A nanobody against a Streptomyces condensation domain-containing protein

The starting design was a nanobody of 122 residues that sat against the strands and neighbouring loops of its target, a condensation domain-containing protein from Streptomyces. All structures were computed, and whether a mutation helped, hurt or left binding alone was decided by calculation rather than experiment.

Target sequence: MFGGLGALPRPGDFGEPDVRYLPLPLGDAVRIRENMAGERKWRFGARPVIRALTYGVRPPDTDGLLTMHVSWTEPVVDEPLEQIVDRIAATLSL

Starting nanobody: QVQLQESGGGLVQAGGSLRLSCAVSGSISSILTVDWYRQAPGKQRELVASLFLAGSTRYADSVKGRFTITRDNAKNTVYLQMNSLKPEDTAVYYCHARDLLSILRGEPADYWGQGTQVTVSS

Co-folded model of the target and the binder:
Amino acid sequence: MFGGLGALPRPGDFGEPDVRYLPLPLGDAVRIRENMAGERKWRFGARPVIRALTYGVRPPDTDGLLTMHVSWTEPVVDEPLEQIVDRIAATLSL
Amino acid sequence: QVQLQESGGGLVQAGGSLRLSCAVSGSISSILTVDWYRQAPGKQRELVASLFLAGSTRYADSVKGRFTITRDNAKNTVYLQMNSLKPEDTAVYYCHARDLLSILRGEPADYWGQGTQVTVSS
């Protein structure tokens, strides 16, 4: 149903991850926004939706990837939490 | 360089189960996606399942409810659990990965395993 994604609350609530590439002060980076099903808290309840935002940054002249992972379950905080995480990513420096 | 090694293929009766493994060299935490593709004789290779960086998953409609993709970060391994197998699932299964470090360096980032045969008999 709905393009082949099997998300119960909305067909496509788990849509394709939103992957964006951008430069940051620490280096070239990727921003990945994902939704996924969490573990069921009780046998008759729906699985909660886990919301996640990941920044991956490659500092110059390294083989390493610096990551910042944030996850939450309450949809009402999506926008304000993403804005805070975006601001942190944009101001990271050594 | 990312290297992928599949294992776990074989012959199984319809209704049976197999678990495929894809061992990833280096740290799996730098991999944007790990996918399983399959290709049956005379057909185009098709996407079966995807696992993204934070753990979200996607499945082809033909395998939803029967296949599960998971990972074990300690073992740098991604699994495809295949249950309720049907003759139509017979194919060579390929592991595919997109490496974030390669992407961010502007280098070729797609890596493929050699494939493992799954044969489902009636």
């Amino acid at each position: 149903m709905f393009g082949g994604l099997g998300a119960l609350p909305r067909p496509g609530d788990f849509g394709e991850p939103d992957v964006r590439y951008l430069p940051l002060p620490l280096g070239d980076a990727v921003r990945i926004r994902e939704n996924m099903a969490g573990e069921r808290k009780w046998r008759f309840g729906a699985r909660p939706v886990i919301r996640a935002l990941t920044y991956g940054v490659r500092p110059p002249d390294t083989d390493g990837l610096l990551t910042m992972h944030v996850s939450w379950t309450e949809p009402v905080v999506d926008e304000p939490l993403e804005q805070i995480v975006d601001r942190i990513a944009a101001t990271l420096s050594l | 360089q990312v290297q992928l090694q599949e294992s776990g293929g074989g012959l199984v009766q319809a209704g049976g189960s197999l678990r495929l493994s894809c061992a990833v060299s280096g740290s799996i935490s730098s991999i944007l996606t790990v996918d399983w593709y399959r290709q049956a004789p005379g057909k185009q290779r098709e996407l079966v399942a995807s696992l993204f960086l934070a753990g979200s998953t996607r499945y082809a409609d033909s395998v939803k409810g029967r296949f599960t993709i998971t990972r074990d970060n300690a073992k740098n391994t991604v699994y495809l659990q295949m249950n309720s197998l049907k003759p139509e699932d017979t194919a060579v299964y390929y592991c595919h990965a997109r490496d974030l470090l390669s992407i961010l360096r502007g280098e070729p980032a797609d890596y493929w395993g050699q494939g493992t045969q799954v044969t489902v008999s009636s």

Residues are numbered sequentially along each chain, not by an antibody scheme. The nanobody's CDR2 hydrogen-bonded to target Glu34 through Ala54 and Ser56, while its Arg58 formed a salt bridge with target Glu16. Binder Leu32 and Leu53 rested on target Ile32. CDR3 laid Leu100, Leu101, Ile103 and Leu104 across a patch that included the target's Tyr21, Val30 and Leu65. Each candidate was made from the baseline, the best design so far, and compared with it.

Candidate 1. Gly55→Arg changed a CDR2 glycine that only grazed target Glu34 and Met36. The mutation was predicted to destabilize the complex severely, and no reliable pose emerged. Although arginine might seem a natural partner for Glu34, the turn between binder Ala54 and Ser56 may need the backbone freedom or small size of glycine.

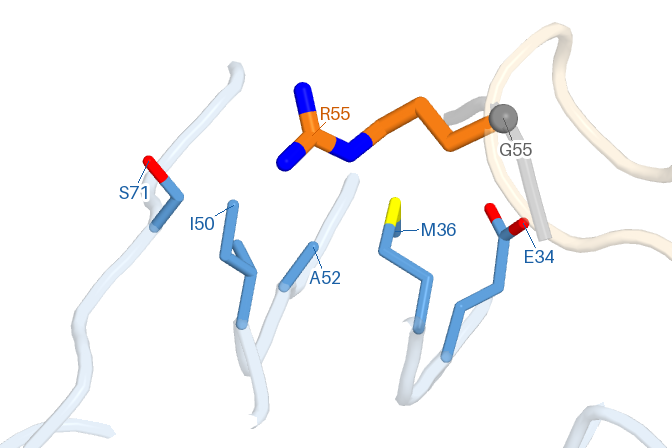
Gly55→Arg laid onto the baseline pose near target Glu34 and Met36, with the old residue in gray, the new one in orange and the target in blue. Each close-up shows one of several predicted models, with close polar atoms joined by dashes; the text counts only contacts that most of the models share.

Candidate 2. Gly55→His + Arg58→Lys altered the same glycine and the binder arginine that paired with target Glu16. Predicted affinity decreased sharply, with no trustworthy placement of the nanobody. Lysine kept the positive charge, so filling the glycine position was a plausible cause, though the two effects could not be separated.

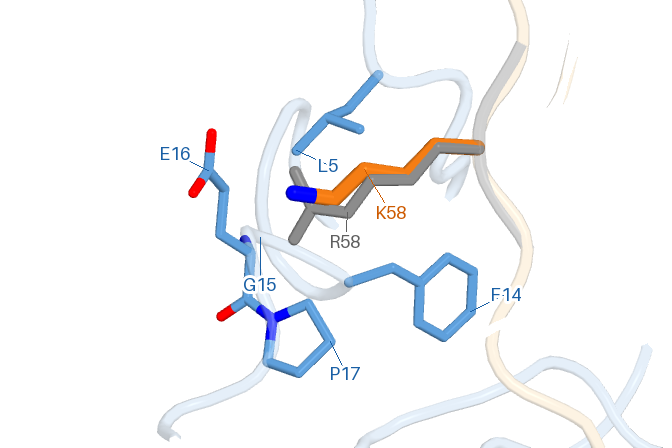
Arg58→Lys laid onto the baseline pose beside target Gly15, Glu16 and Pro17.

Candidate 3. Leu32→Pro + Arg58→Asn replaced the CDR1 leucine lying on target Ile32 and the salt-bridge partner of target Glu16. By the model, this candidate was far less likely to bind, and its position was uncertain. Proline could have distorted CDR1, while asparagine lacked both the reach and the charge of arginine.

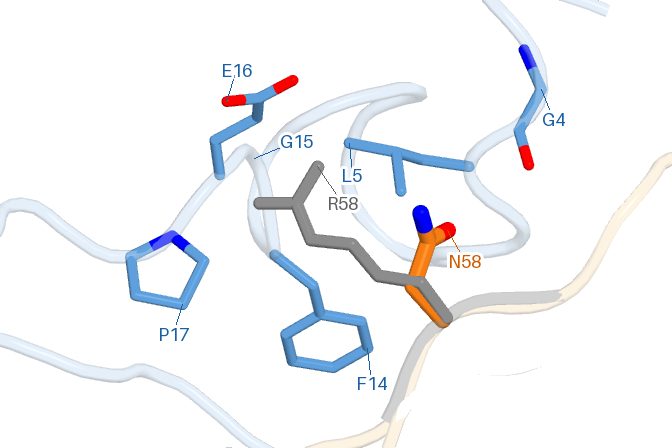
Arg58→Asn superimposed on the baseline pose, with target Phe14, Gly15, Glu16 and Pro17.

Candidate 4. Ala54→Met enlarged a residue that lay against target Glu34 and hydrogen-bonded to it through the backbone. The mutation was expected to reduce affinity. Methionine kept both interactions and also reached target Ala52 and His69, so the contacts did not explain the loss. A long, flexible side chain may have cost more to accommodate than it returned.

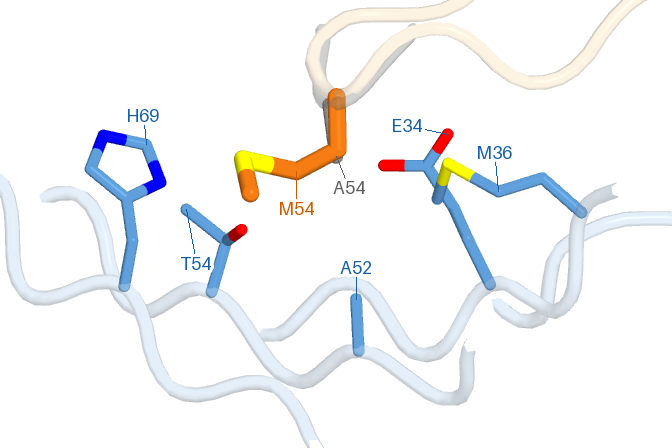
Ala54→Met among target Glu34, Ala52 and His69.

Candidate 5. Arg58→Lys + Leu104→Pro changed the partner of target Glu16 and a CDR3 leucine that covered the target's Asp28, Ala29 and Arg58. Predicted affinity fell steeply. The pose shifted, with lysine retaining the salt bridge and proline touching target Tyr21 in place of the leucine's former partners. That suggested the damage lay mainly in CDR3, although neither mutation was tried alone.

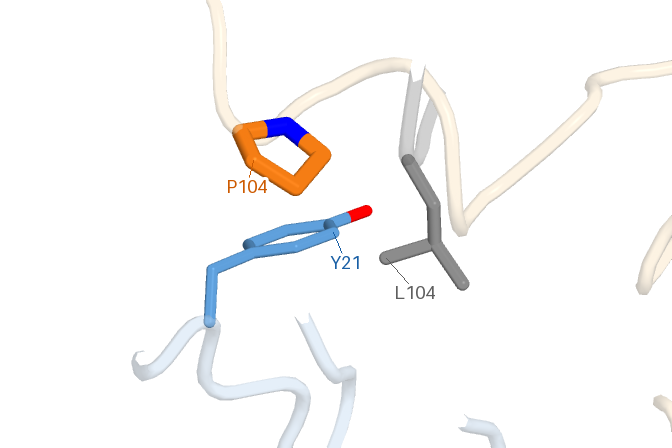
Leu104→Pro beside target Tyr21, with the earlier binder laid onto the new pose.

Candidate 6. Ser30→Val + Gly55→Leu put hydrophobic side chains at two lightly engaged sites: the serine brushed target Leu65, and the glycine skimmed target Glu34 and Met36. The pair was predicted to destabilize the complex greatly, and the model could not settle on a pose. Valine's share was unknown, but the result again fitted a need for glycine at binder position 55.

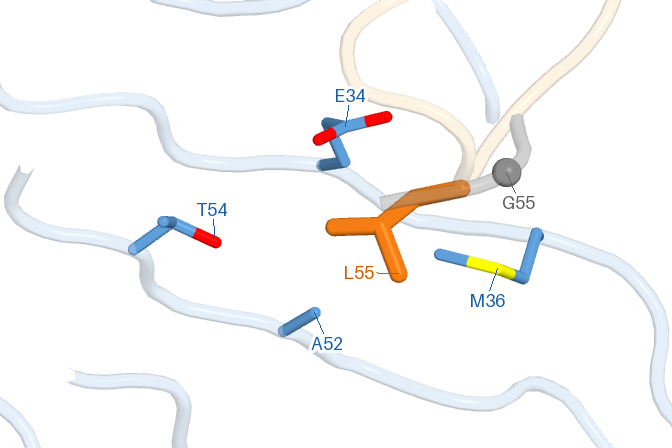
Gly55→Leu overlaid on the baseline pose near target Glu34, Met36 and Ala52.

Candidate 7. Gly55→His + Leu104→Ile combined a change at the glycine near target Glu34 with an isomer swap over the target's Asp28, Ala29 and Arg58. The candidate was much less likely to bind, by the model, and had no dependable pose. Isoleucine branches closer to the backbone and may have fitted differently, but losing the glycine seemed the likelier cause.

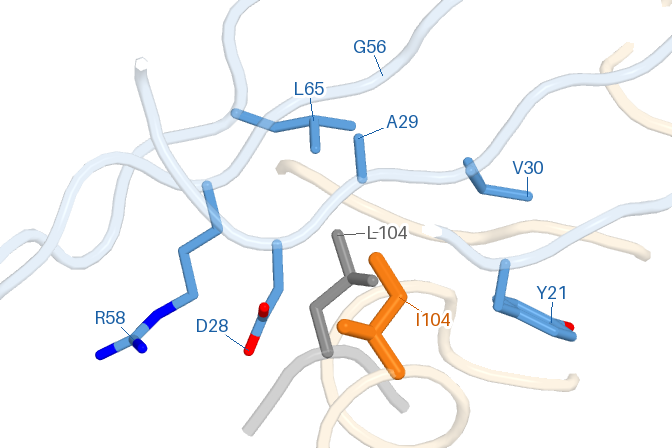
Leu104→Ile set onto the baseline pose, with the target's Tyr21, Asp28, Ala29 and Arg58.

Candidate 8. Phe52→Tyr added a hydroxyl to the CDR2 ring that rested on target Pro17. Predicted affinity increased, and this became the baseline. Tyrosine stayed on Pro17, while binder Ala54 lost its packing against target Glu34 and binder Arg58 lost its salt bridge. These changes did not account for the gain, though a polar ring tip may suit a site flanked by glutamates.

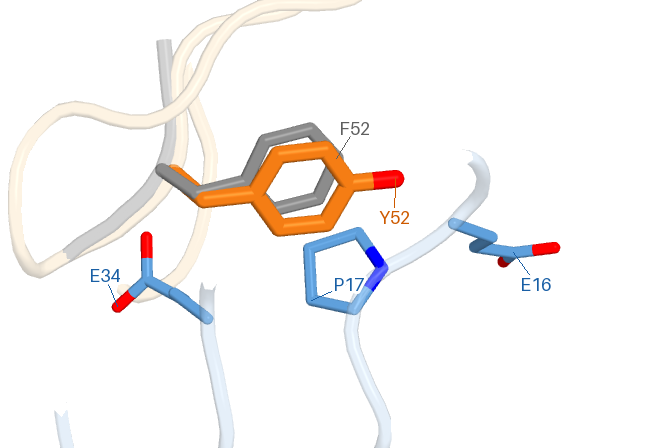
Phe52→Tyr with target Glu16, Pro17 and Glu34.

Candidate 9. Ser30→Gly removed a CDR1 side chain that hardly reached target Leu65. Predicted affinity was essentially unchanged, so the baseline kept its serine. Glycine made the same marginal contact. Elsewhere, binder Leu101 gained packing on target Asp63, and binder Lys64 approached the like-charged target Arg10. The serine side chain apparently contributed little.

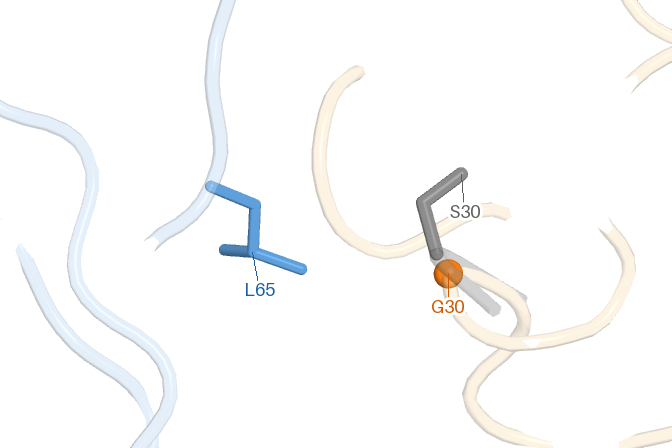
Ser30→Gly next to target Leu65.

Candidate 10. Leu53→Phe placed a ring where leucine had lain on target Ile32 and Thr54. The candidate was about as likely to bind as the baseline, by the model, and was not carried forward. Phenylalanine kept both contacts and added target Leu65, while binder Leu101 picked up target Gly64. The site seemed to tolerate a larger hydrophobic group without rewarding it.

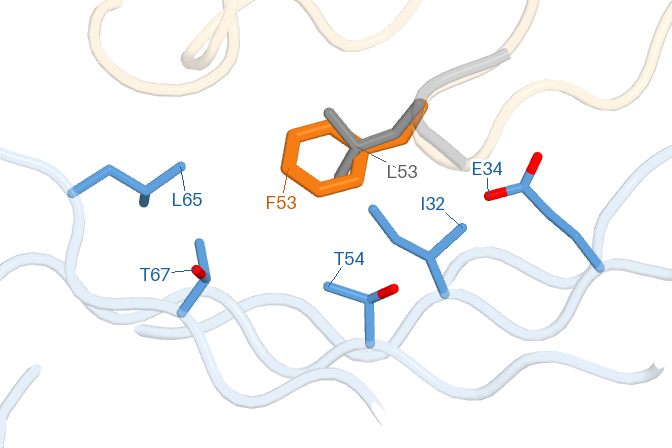
Leu53→Phe against target Ile32, Thr54 and Leu65.

Candidate 11. Leu53→Ile + Leu100→Trp changed the leucine on target Ile32 and Thr54 and the CDR3 leucine on target Val30 and Leu65. Together they were predicted to stabilize the complex, and both entered the baseline. Isoleucine retained only Ile32, whereas tryptophan kept the old partners and spread onto target Gly56 and Val57. Binder Leu32, Ala54 and Leu104 gained packing on target Val19, Glu34 and Tyr21, respectively, while binder Arg58 eased off target Gly15. A broad ring could plausibly fill the space above a strand glycine, but the credit belonged to the pair.

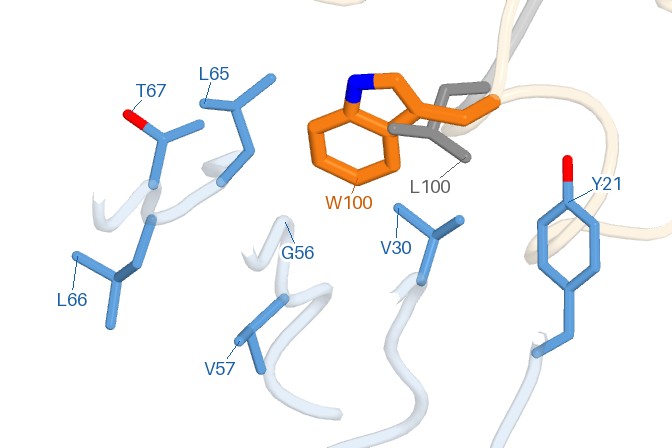
Leu100→Trp over target Val30, Gly56, Val57 and Leu65.

Candidate 12. Tyr52→Asn + Arg58→Lys replaced the ring now touching target Pro17 and Glu34, along with the arginine that lay along target Glu16 and Pro17 and hydrogen-bonded to the backbone of target Gly15. The combination was expected to reduce affinity drastically, and no convincing pose was found. Asparagine offered little surface to the proline, and lysine lacked arginine's flat hydrogen-bonding group, so the hold on this target loop may have weakened at both points.

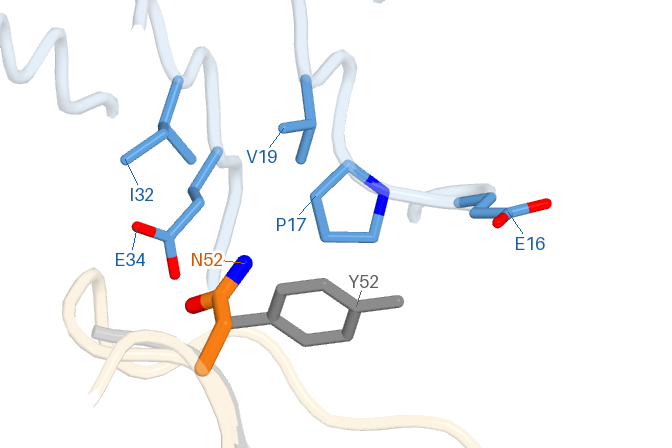
Tyr52→Asn laid onto the baseline pose near target Pro17 and Glu34.

Candidate 13. Ile53→His + Ser56→Gln altered the residue on target Ile32 and the serine that touched target Met36 and hydrogen-bonded to target Glu34 through both backbone and side chain. A large decrease in predicted affinity followed, leaving the pose unresolved. Histidine brought polarity to a hydrophobic contact, and glutamine was probably too long to reproduce serine's close hydrogen bond. Either could have been responsible.

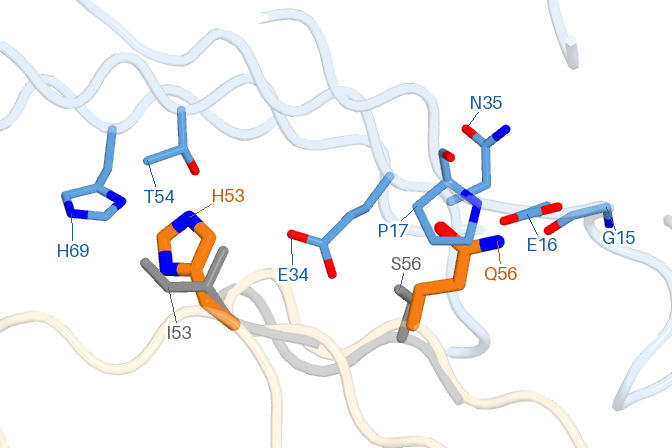
Ser56→Gln and Ile53→His overlaid on the baseline pose, with target Glu34, Asn35 and Thr54.

Candidate 14. Thr57→Gln + Trp100→Tyr changed a CDR2 threonine with no consistent target contact and the tryptophan over target Val30, Gly56, Val57 and Leu65. The pair was expected to enhance affinity and became the baseline. Glutamine only brushed target Pro11 and Gly12. Tyrosine gave up Val57, kept the other partners and added target Tyr21 and Ile32. Its narrower ring may have fitted the patch better, though a contribution from glutamine could not be excluded.

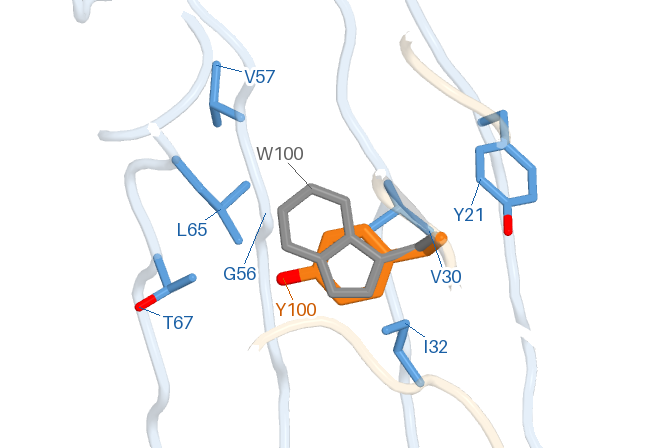
Trp100→Tyr among target Tyr21, Val30, Ile32, Gly56 and Leu65.

Candidate 15. Leu32→Thr + Arg58→Thr shortened the leucine on target Val19 and Ile32 and the arginine that ran along target Gly15, Glu16 and Pro17. By the model, binding became far less likely, and the nanobody could not be placed with confidence. Threonine was probably too small and polar to replace the leucine, too short to reach the Gly15 backbone, or both.

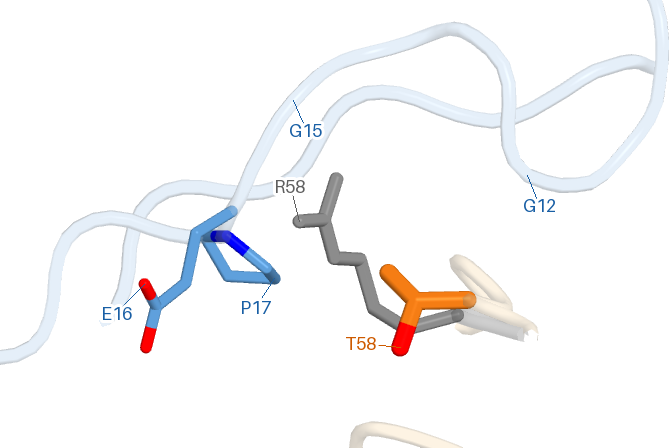
Arg58→Thr superimposed on the baseline pose beside target Gly15, Glu16 and Pro17.

Candidate 16. Ser30→Met + Ala54→Trp enlarged the serine at the edge of target Leu65 and the alanine held against target Glu34. These mutations were predicted to destabilize the complex strongly. The nanobody adopted a different pose, with methionine on target Val30, Gly56 and Leu65, and tryptophan on target His69 without the backbone hydrogen bond to Glu34. Given candidate 4, bulk at binder position 54 was a reasonable suspect.

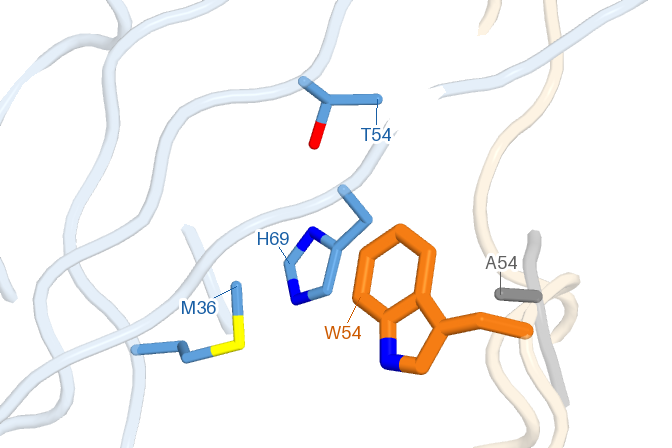
Ala54→Trp near target Met36, Thr54 and His69, with the earlier binder laid onto the new pose.

Candidate 17. Ile53→Lys put a charge on the residue that rested on target Ile32. Predicted affinity decreased greatly, and no credible pose remained. Since leucine, phenylalanine and isoleucine had all been accommodated here, the likely problem was burying a charged group against a hydrophobic surface, even with target Glu34 nearby.

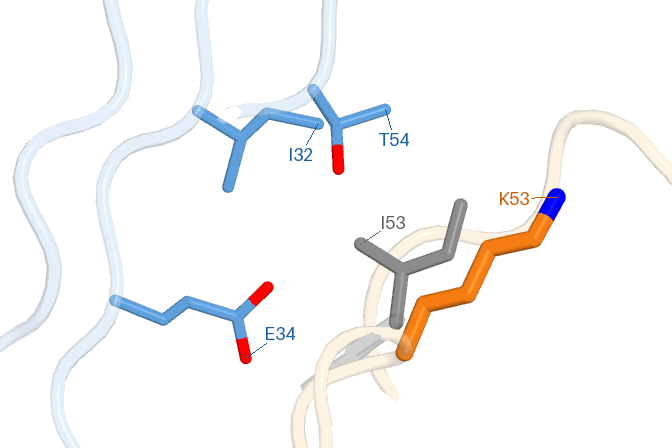
Ile53→Lys laid onto the baseline pose near target Ile32, Glu34 and Thr54.

The best design overall was candidate 14, which differed from the start by Phe52→Tyr + Leu53→Ile + Thr57→Gln + Leu100→Tyr. By the model, it was far more likely to bind than the starting nanobody, and its interface was predicted with confidence.

Final nanobody: QVQLQESGGGLVQAGGSLRLSCAVSGSISSILTVDWYRQAPGKQRELVASLYIAGSQRYADSVKGRFTITRDNAKNTVYLQMNSLKPEDTAVYYCHARDYLSILRGEPADYWGQGTQVTVSS

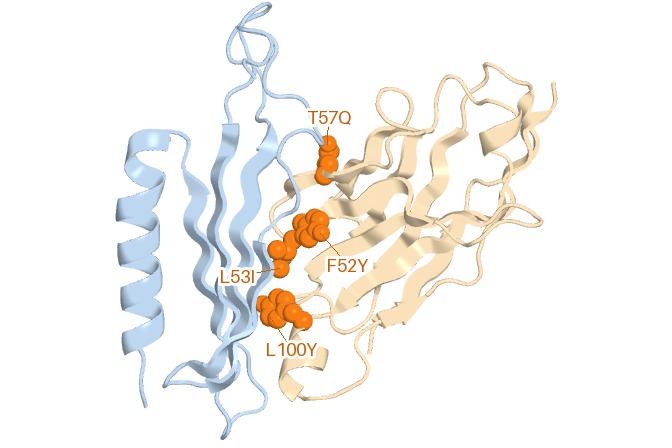
The whole final complex, with the target in pale blue, the nanobody in pale orange and the side chains that differ from the start as orange spheres.

For this target, the predictions favored hydrophobic cover over the strands. An aromatic residue at binder position 100, tyrosine in the best design, spanned target Tyr21, Val30, Ile32, Gly56 and Leu65, supported by binder Leu101, Ile103 and Leu104. Target Ile32 was also covered by binder Leu32 and a hydrophobic residue at position 53.

Around target Glu34, they favored a compact turn of binder Ala54, Gly55 and Ser56 that supplied hydrogen bonds. Along the target's loop from Gly15 to Pro17, they favored binder Tyr52 and Arg58. The arginine's salt bridge appeared dispensable, and its backbone hydrogen bond and packing may have mattered more, although it was never replaced on its own.

The clearest things to avoid were a side chain at binder position 55, extra bulk at 54 and lysine at 53. Prolines or small polar residues in place of the contact leucines also fared poorly in the predictions, though only in combination with other mutations.